# Side-chain swaps in a nanobody against an excisionase-family DNA binding domain

The target is an excisionase-family DNA binding domain from Mycobacteriaceae.

Target sequence: MSENDMVTEQLADTVDESPLHTVPEPPRLYTMEEAADRLRVSREYLYRLRKSGDLIVVKFGRRVLVESAEIDRVIAAARTAA

Starting nanobody, numbered sequentially rather than by an antibody scheme: QVQLVESGGGSVQAGGSLRLSCAASGSTSGRLIMAWFRQAPGKGREGVAVIAGSYMFLDAVKGRFTISQDNAKNTLYLQMNSLKPEDTAMYYCAAAVLNEDTGEYSFDDDNTYWGQGTQVTVSS

Predicted starting complex, target first:
Amino acid sequence: MSENDMVTEQLADTVDESPLHTVPEPPRLYTMEEAADRLRVSREYLYRLRKSGDLIVVKFGRRVLVESAEIDRVIAAARTAA
Amino acid sequence: QVQLVESGGGSVQAGGSLRLSCAASGSTSGRLIMAWFRQAPGKGREGVAVIAGSYMFLDAVKGRFTISQDNAKNTLYLQMNSLKPEDTAMYYCAAAVLNEDTGEYSFDDDNTYWGQGTQVTVSS
């Protein structure tokens, strides 16, 4: 096993590995900003999904929140849209 | 109809703890999202914590309060630790059903049920 090859291979794979090897995320609520960050999309994109009825939200005071399960649904829908 | 009954309020010195309970009874056509709100004298009602499979807290109480839910007993809990005088307020339990027209759960429309409130007073 080459040390340079292993380091290079690990760096190339760490993008995929970090979410898979971190502590499992419990179901939770996210702000729209946190949800956008988790999905790696703009906040404007999420607001458009909300406006079109494609994103179920929880309004709590002045906050707009998104359940982790809804984030998972959005990811799955994007994957099937290819 | 859903009926919400709060309990566990009272007076405590700063640094103390209280545990609020909210018993839900009745029936709904869908899932409830439950929350705690509070209203201090002369102030508006503000959300403290909400639970929907998991939970979110008002920033001012993060690390001090814990919300939990016993689905078998339809009971919502708020454990309040390290209480401060600014936590003094009437605390309300609330439950929301999905508004299918808007795709939203919210605590400001006819899909919201409220308890009568329980007073929490924190003295210095």
């Amino acid at each position: 096993m080459s040390e340079n090859d292993m380091v290079t291979e690990q760096l190339a794979d760490t993008v995929d590995e970090s979410p898979l090897h971190t502590v499992p995320e419990p179901p939770r609520l996210y702000t729209m900003e946190e949800a956008a960050d988790r999905l790696r999309v703009s906040r404007e994109y999420l607001y458009r999904l909300r406006k079109s009825g494609d994103l179920i939200v929880v309004k709590f005071g002045r906050r707009v929140l998104v359940e982790s399960a809804e984030i998972d649904r959005v990811i799955a829908a994007a994957r099937t849209a290819a | 109809q859903v009926q919400l009954v709060e309990s566990g309020g009272g007076s405590v010195q700063a640094g103390g703890s209280l545990r609020l309970s909210c018993a839900a009874s009745g029936s709904t056509s869908g899932r409830l999202i439950m929350a705690w709100f509070r209203q201090a004298p002369g102030k508006g009602r503000e959300g403290v914590a909400v639970i929907a499979g998991s939970y979110m807290f008002l920033d001012a109480v993060k690390g001090r309060f814990t919300i939990s839910q016993d689905n078998a007993k339809n009971t919502l809990y708020l454990q309040m630790n390290s209480l401060k005088p600014e936590d003094t307020a009437m605390y309300y339990c609330a439950a929301a059903v999905l508004n299918e027209d808007t795709g939203e759960y919210s605590f400001d429309d006819d899909n919201t049920y409220w308890g009568q409130g329980t007073q929490v007073t924190v003295s210095s």

Every structure and outcome described here is a computed prediction, and none is a laboratory measurement.

## Leu98 to Glu and Glu104 to Gln

Both swaps lie in the nanobody's CDR3. Leu98 only grazes target Ile56, while Glu104 forms salt bridges with target Arg50 and Lys59 and rests against Val57 and Lys59. The variant is predicted to bind more weakly than its parent, the best design so far, and is set aside.

Glu98 remains peripheral. Gln104 hydrogen-bonds to Arg50 and still meets Val57, but both salt bridges vanish, the pose shifts, and nanobody Ile33 leaves target Val58. Losing the charge beside two basic residues is a plausible cause, although the swaps are not separated.

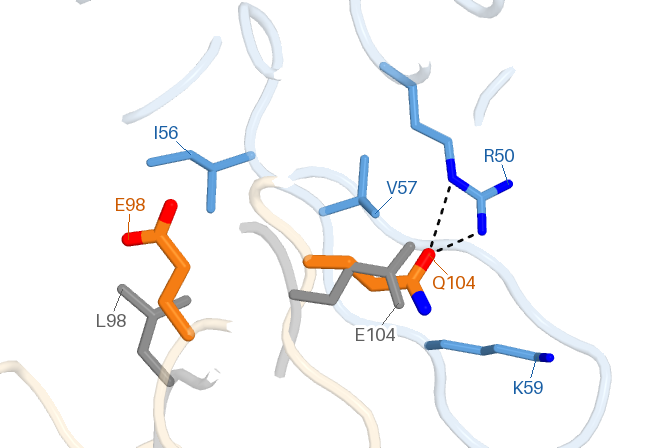
Leu98 to Glu and Glu104 to Gln near target Arg50, Ile56, Val57 and Lys59, with old side chains gray, new ones orange and target residues blue. Dashes in these pictures mark polar contacts in a single prediction; the discussion ignores those that don't recur across predictions.

## Phe107 to Asp

In CDR3, Phe107 lies against target Phe60. With aspartate there, predicted binding is weaker, and the parent stays. The variant cannot be placed on the target with confidence, so its contacts are uncertain. A small, charged side chain is probably a poor partner for an aromatic ring.

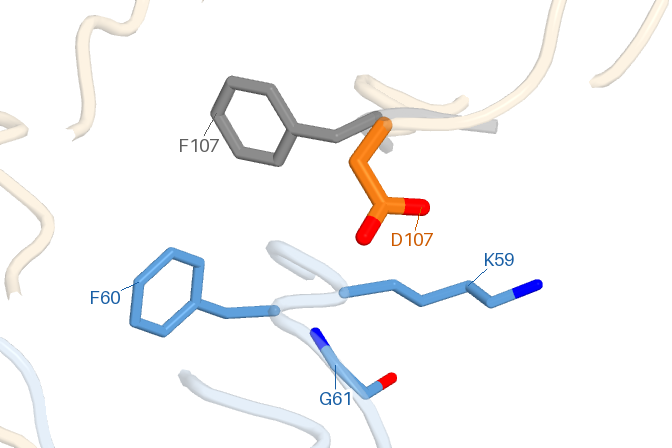
Phe107 to Asp, overlaid on the parent's pose, with target Lys59, Phe60 and Gly61.

## Met56 to Tyr

Met56, in the nanobody's CDR2, contacts target Leu65. The tyrosine variant is predicted to bind more tightly and becomes the parent. Tyr56 makes no consistent contact with the target in this model, so the contacts leave the gain unexplained.

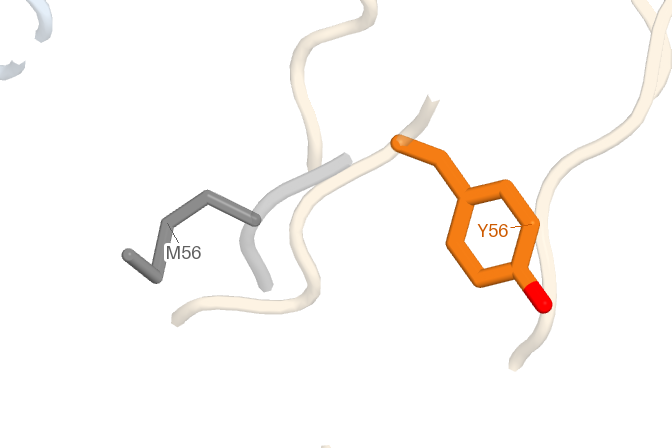
Met56 to Tyr, with the old binder overlaid on the new pose and no target residue near enough to draw.

## Gly103 to Lys

Gly103 of CDR3 brushes target Leu55, Ile56 and Val57. Lysine gives tighter predicted binding and is carried forward. Lys103 leans on target Gly53 and forms a backbone hydrogen bond with Val57, while nanobody Asp108 regains a salt bridge to target Lys59 seen in the starting design. The longer side chain may help by adding contact and steadying the loop.

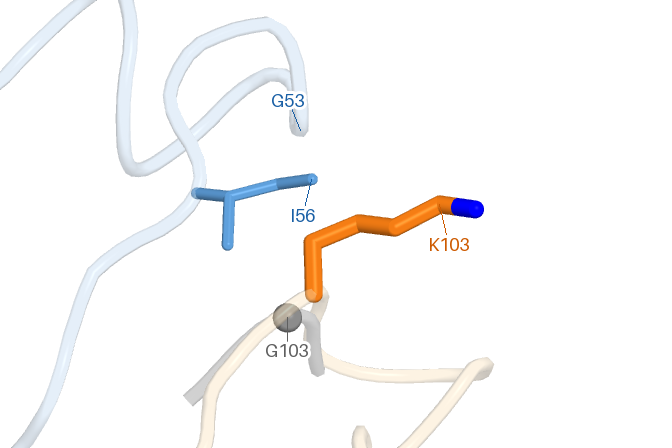
Gly103 to Lys beside target Gly53 and Ile56.

## Phe107 to Pro

Proline replaces the CDR3 ring that meets target Phe60. This variant is predicted to bind more weakly and is dropped. In a shifted pose, Pro107 touches target Lys59 instead. Nanobody Leu98 reaches target Ile56, but nanobody Ala35 and Phe37 lose Phe60, and the Asp108 salt bridge breaks. Position 107 seems to hold together a nonpolar cluster around Phe60, which the short, rigid proline cannot do.

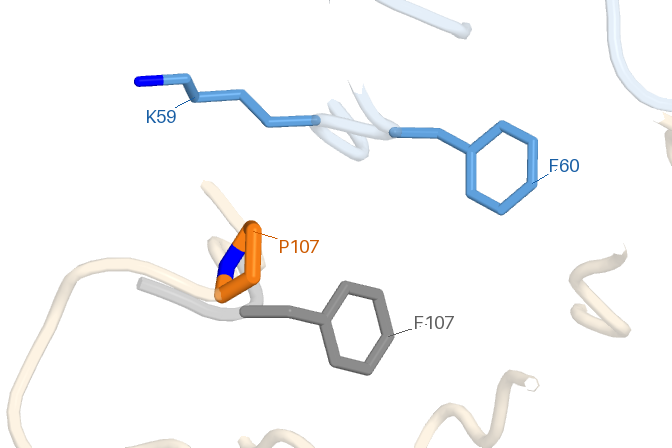
Phe107 to Pro beside target Lys59 and Phe60.

## Tyr56 to Gln

In the current parent, CDR2's Tyr56 contacts target Leu29, Phe60, Arg63 and Leu65 and hydrogen-bonds to Arg63. Glutamine leaves predicted binding about the same, so tyrosine stays. Gln56 merely skims Leu29, nanobody Ser54 stops resting on target Arg28, and nanobody Leu98 gains target Ile56. The tyrosine's contacts thus appear dispensable, for reasons the structure does not reveal.

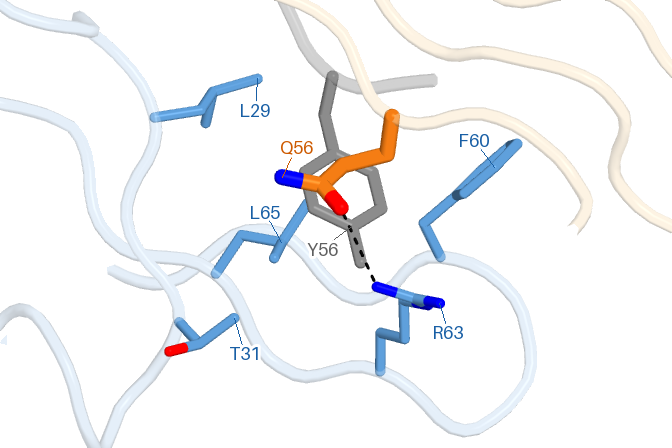
Tyr56 to Gln among target Leu29, Thr31, Phe60, Arg63 and Leu65.

## Val50 to Gln

Val50 of CDR2 sits against target Phe60. The glutamine variant is predicted to bind more weakly and is not kept. Gln50 touches both Phe60 and target Leu29, and Leu98 gains its Ile56 contact, but the pose moves and Asp108 loses its bridge to target Lys59. A longer, polar side chain probably fits poorly between these nonpolar residues.

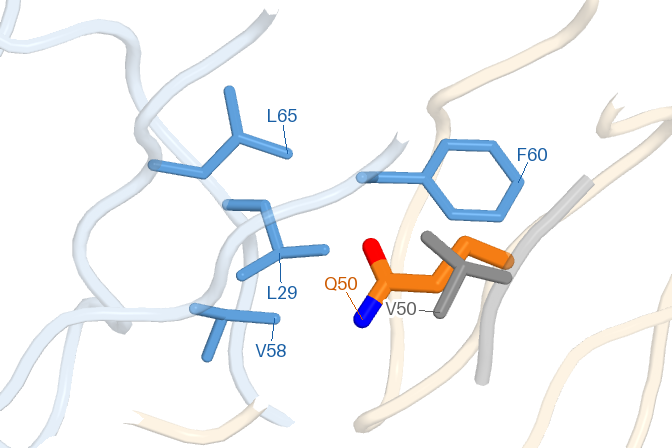
Val50 to Gln with target Leu29, Val58, Phe60 and Leu65.

## Lys103 to Arg

Lys103 in CDR3 contacts target Gly53 and bonds to the backbone of Val57. With arginine, predicted binding is essentially unchanged, and lysine remains. Arg103 keeps the Gly53 contact without the hydrogen bond, suggesting that either long, basic side chain serves here.

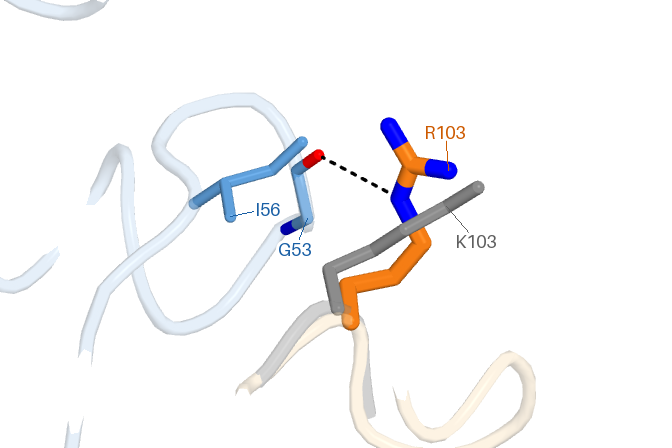
Lys103 to Arg beside target Gly53 and Ile56.

## Ser54 to Met and Tyr105 to His

CDR2's Ser54 rests on target Pro27 and Arg28 and hydrogen-bonds to the Arg28 backbone. CDR3's Tyr105 covers target Ile56 and Val58, and its backbone pairs with Val57 and Lys59. The variant is predicted to bind much more weakly, and the parent stands.

Met54 stretches along target Glu25 to Arg28 without the hydrogen bond. His105 keeps the backbone pairing and Val58 but loses Ile56. The pose shifts, with Leu98 reaching Ile56 and nanobody Tyr56 leaving target Leu29. Bulk at position 54, reduced nonpolar cover at 105, or both could be responsible.

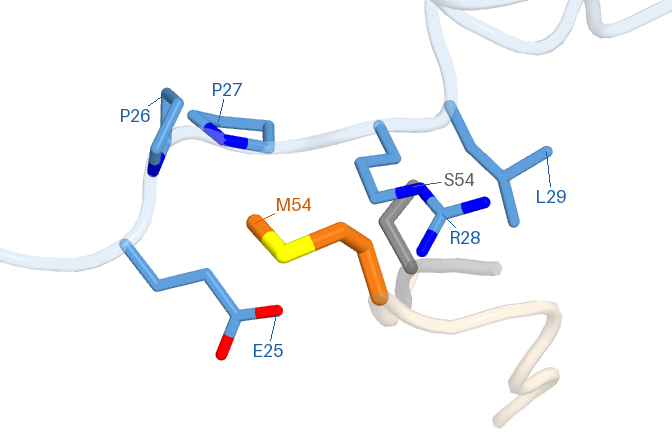
Ser54 to Met along target Glu25, Pro26, Pro27, Arg28 and Leu29.

## Arg31 to His

Arg31 in CDR1 forms a salt bridge with target Glu67. Histidine is predicted to bind more weakly there, so arginine is retained. His31 hardly reaches Glu67, and nanobody Tyr56 loses target Phe60 while Leu98 gains Ile56. Being shorter and mostly uncharged, histidine probably cannot replace the ion pair.

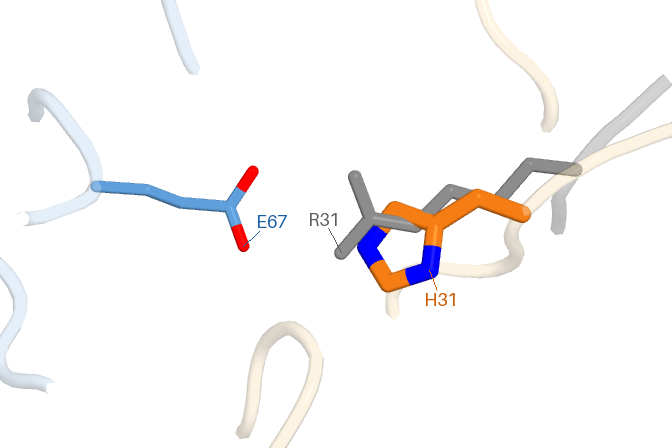
Arg31 to His opposite target Glu67.

## Val50 to Ile and Ala52 to Tyr

Within CDR2, Val50 meets target Phe60, and Ala52 meets target Leu29 and Glu67. Together the swaps weaken predicted binding, and neither is kept. Both new residues have the same partners as before, yet the pose shifts. The combined bulk may crowd this surface, though neither swap can be singled out.

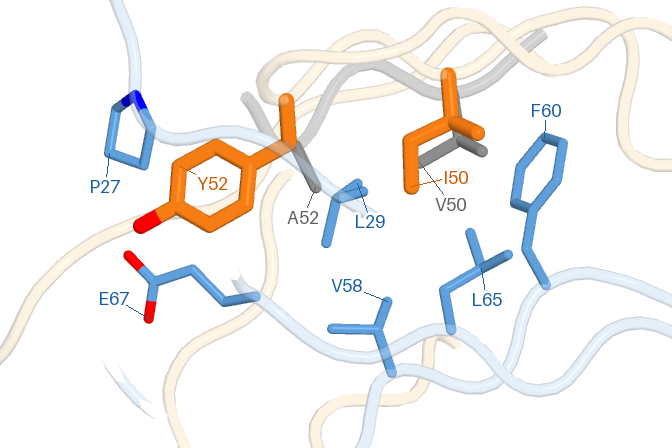
Val50 to Ile and Ala52 to Tyr, with the old binder overlaid on the new pose, near target Pro27, Leu29, Val58, Phe60, Leu65 and Glu67.

## Tyr55 to Trp and Tyr105 to Thr

Tyr55 of CDR2 just grazes target Leu29, whereas Tyr105 of CDR3 covers target Ile56 and Val58 and pairs with the Val57 and Lys59 backbone. Predicted binding is much weaker, and the variant is discarded.

Trp55 stays marginal. Thr105 preserves the backbone bonds but loses both nonpolar contacts. Nanobody Lys103 now touches Ile56, and the Asp108 salt bridge disappears. Losing the ring at 105 is the likelier cause, consistent with the histidine variant, but each case includes a second swap.

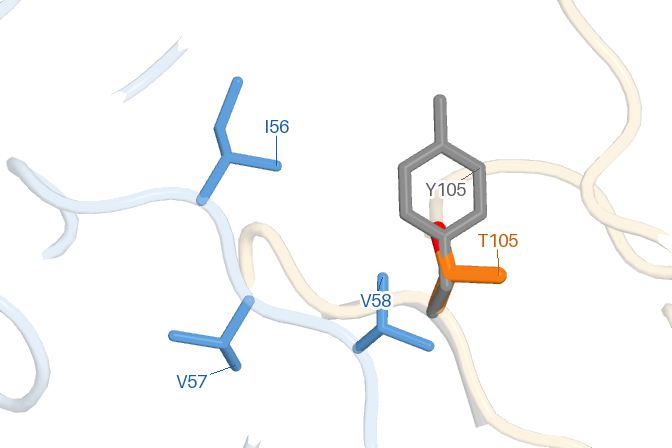
Tyr105 to Thr beside target Ile56, Val57 and Val58.

## Ser54 to Gly and Tyr55 to Pro

In CDR2, Ser54 contacts target Pro27 and Arg28, bonding to the latter's backbone, and Tyr55 grazes Leu29. This variant is predicted to bind more tightly and becomes the parent. Gly54 only skims Pro27, Arg28 and Leu29, and Pro55 skims Leu29, so added contact cannot explain the gain. Glycine and proline often suit tight turns, and the pair may favor a better loop shape.

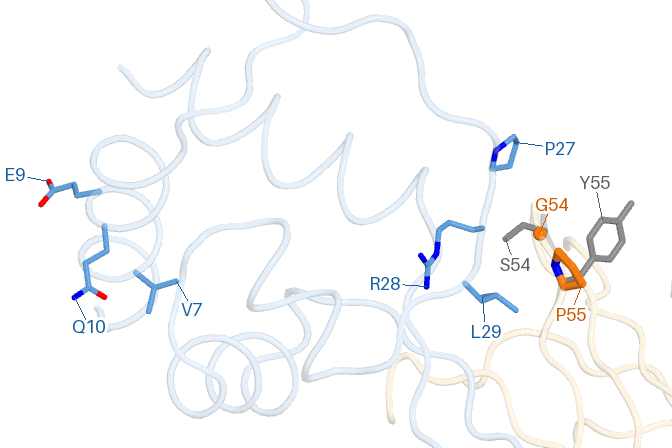
Ser54 to Gly and Tyr55 to Pro near target Val7, Glu9, Gln10, Pro27, Arg28 and Leu29.

## Ser106 to Asp

Ser106 in CDR3 lies against target Lys59. Aspartate makes little difference to predicted binding and is not adopted. Asp106 adds a salt bridge to Lys59, but nanobody Glu104 loses its own. Likewise, nanobody Phe107 gains a backbone bond to Lys59 while Lys103 loses one to target Val57. These exchanges appear to cancel.

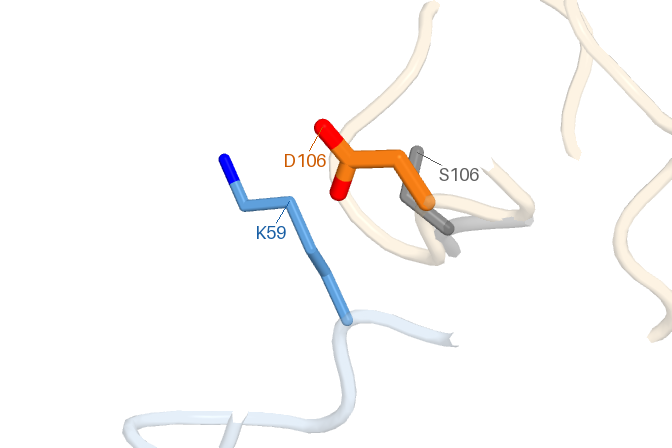
Ser106 to Asp beside target Lys59.

## Ala52 to Met and Ser106 to Asp

CDR2's Ala52 touches target Leu29 and Glu67, and CDR3's Ser106 touches target Lys59. The variant is predicted to bind about as tightly as the parent, which stays. Met52 keeps alanine's partners, and Asp106 again takes over the Lys59 salt bridge from Glu104, suggesting that the two acids compete for one lysine.

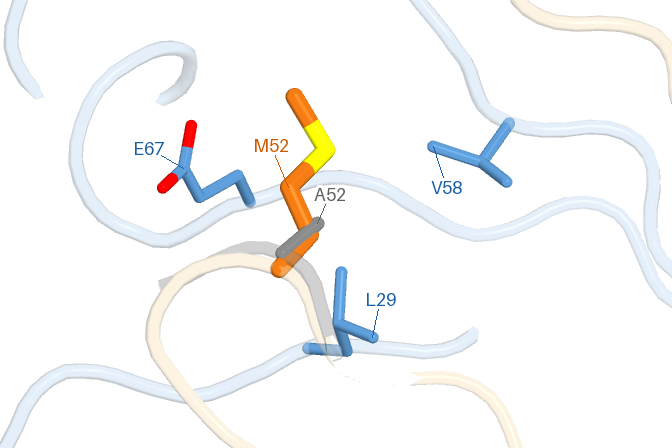
Ala52 to Met with target Leu29, Val58 and Glu67.

## Ala52 to Met and Val97 to Glu

Here the swap at Ala52, beside target Leu29 and Glu67, accompanies one at Val97, a CDR3 residue with no stable target contact. Predicted binding stays level, and neither is kept. Met52 has the same partners, and Glu97 finds none, which probably explains why its charge is tolerated. Nanobody Ile33 gains target Val58, while Glu104 no longer rests against Lys59.

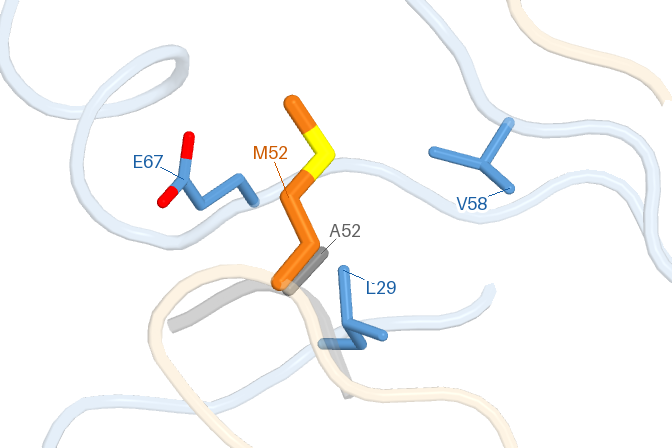
Ala52 to Met near target Leu29, Val58 and Glu67.

## Ala52 to Met

Only Ala52, which contacts target Leu29 and Glu67, changes in this variant. Predicted binding is again similar, so alanine stays. Met52 retains both partners, and Ile33 reaches target Val58. The site seems to accommodate a flexible side chain without rewarding it.

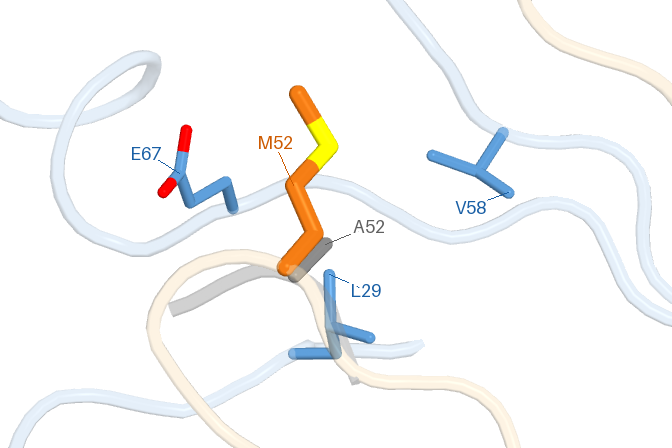
Ala52 to Met facing target Leu29, Val58 and Glu67.

## Leu98 to Ile

Leu98 of CDR3 now rests on target Ile56. Isoleucine brings no clear change in predicted binding, and the parent is retained. Ile98 keeps that contact, although nanobody Glu104 loses its packing and salt bridge with target Lys59. The two nonpolar isomers appear interchangeable here.

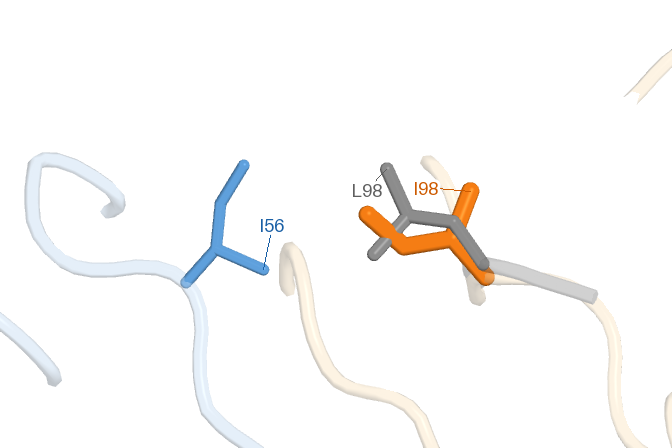
Leu98 to Ile beside target Ile56.

## Ala52 to Met and Phe107 to Leu

Ala52 in CDR2 meets target Leu29 and Glu67, and Phe107 in CDR3 meets target Phe60. The variant roughly matches the parent in predicted binding and does not replace it.

Met52 additionally reaches target Val58, while Leu107 keeps Phe60 and bonds to the Lys59 backbone. Nanobody Phe37 and Val50 gain target Gly61 and Leu29, respectively, and Ser106 loses Lys59. Given the aspartate and proline results, position 107 probably needs nonpolar bulk rather than a ring specifically.

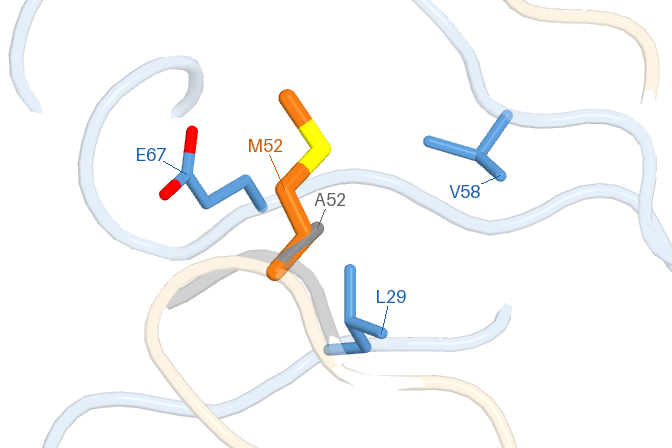
Ala52 to Met alongside target Leu29, Val58 and Glu67.

## The resulting design

The best design carries four swaps: Ser54 to Gly, Tyr55 to Pro, Met56 to Tyr and Gly103 to Lys. It is predicted to bind much more tightly than the starting nanobody, and its interface is modelled with confidence.

Final sequence: QVQLVESGGGSVQAGGSLRLSCAASGSTSGRLIMAWFRQAPGKGREGVAVIAGGPYFLDAVKGRFTISQDNAKNTLYLQMNSLKPEDTAMYYCAAAVLNEDTKEYSFDDDNTYWGQGTQVTVSS

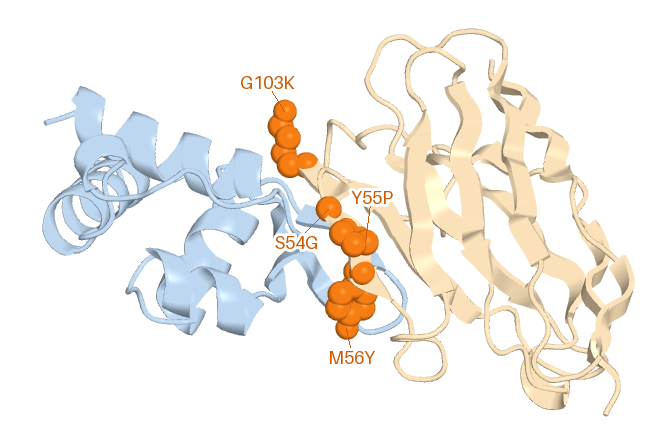
The whole final complex, with the target pale blue, the nanobody pale orange and side chains that differ from the start as orange spheres.

## What the predictions favor

The modelled interface centers on the target's Ile56 to Phe60 segment. CDR3 pairs with its backbone through positions 103 and 105, and the predictions favor keeping Tyr105 over Ile56 and Val58, with leucine or isoleucine at 98. Target Phe60 calls for nonpolar surroundings: nanobody Ala35, framework Phe37, Val50 and a sizeable hydrophobic residue at 107.

Among charged residues, the predictions favor Arg31 opposite target Glu67, Glu104 beside target Arg50 and Lys59, and lysine or arginine at 103. In CDR2 they favor Gly54 with Pro55, alanine or methionine at 52, and tyrosine or glutamine at 56.

They disfavor aspartate or proline at 107, glutamine at 50 and histidine at 31. Paired swaps also caution against enlarging 50 and 52 together, neutralizing 104 or shrinking 105. A second acid at 106 brings no predicted gain.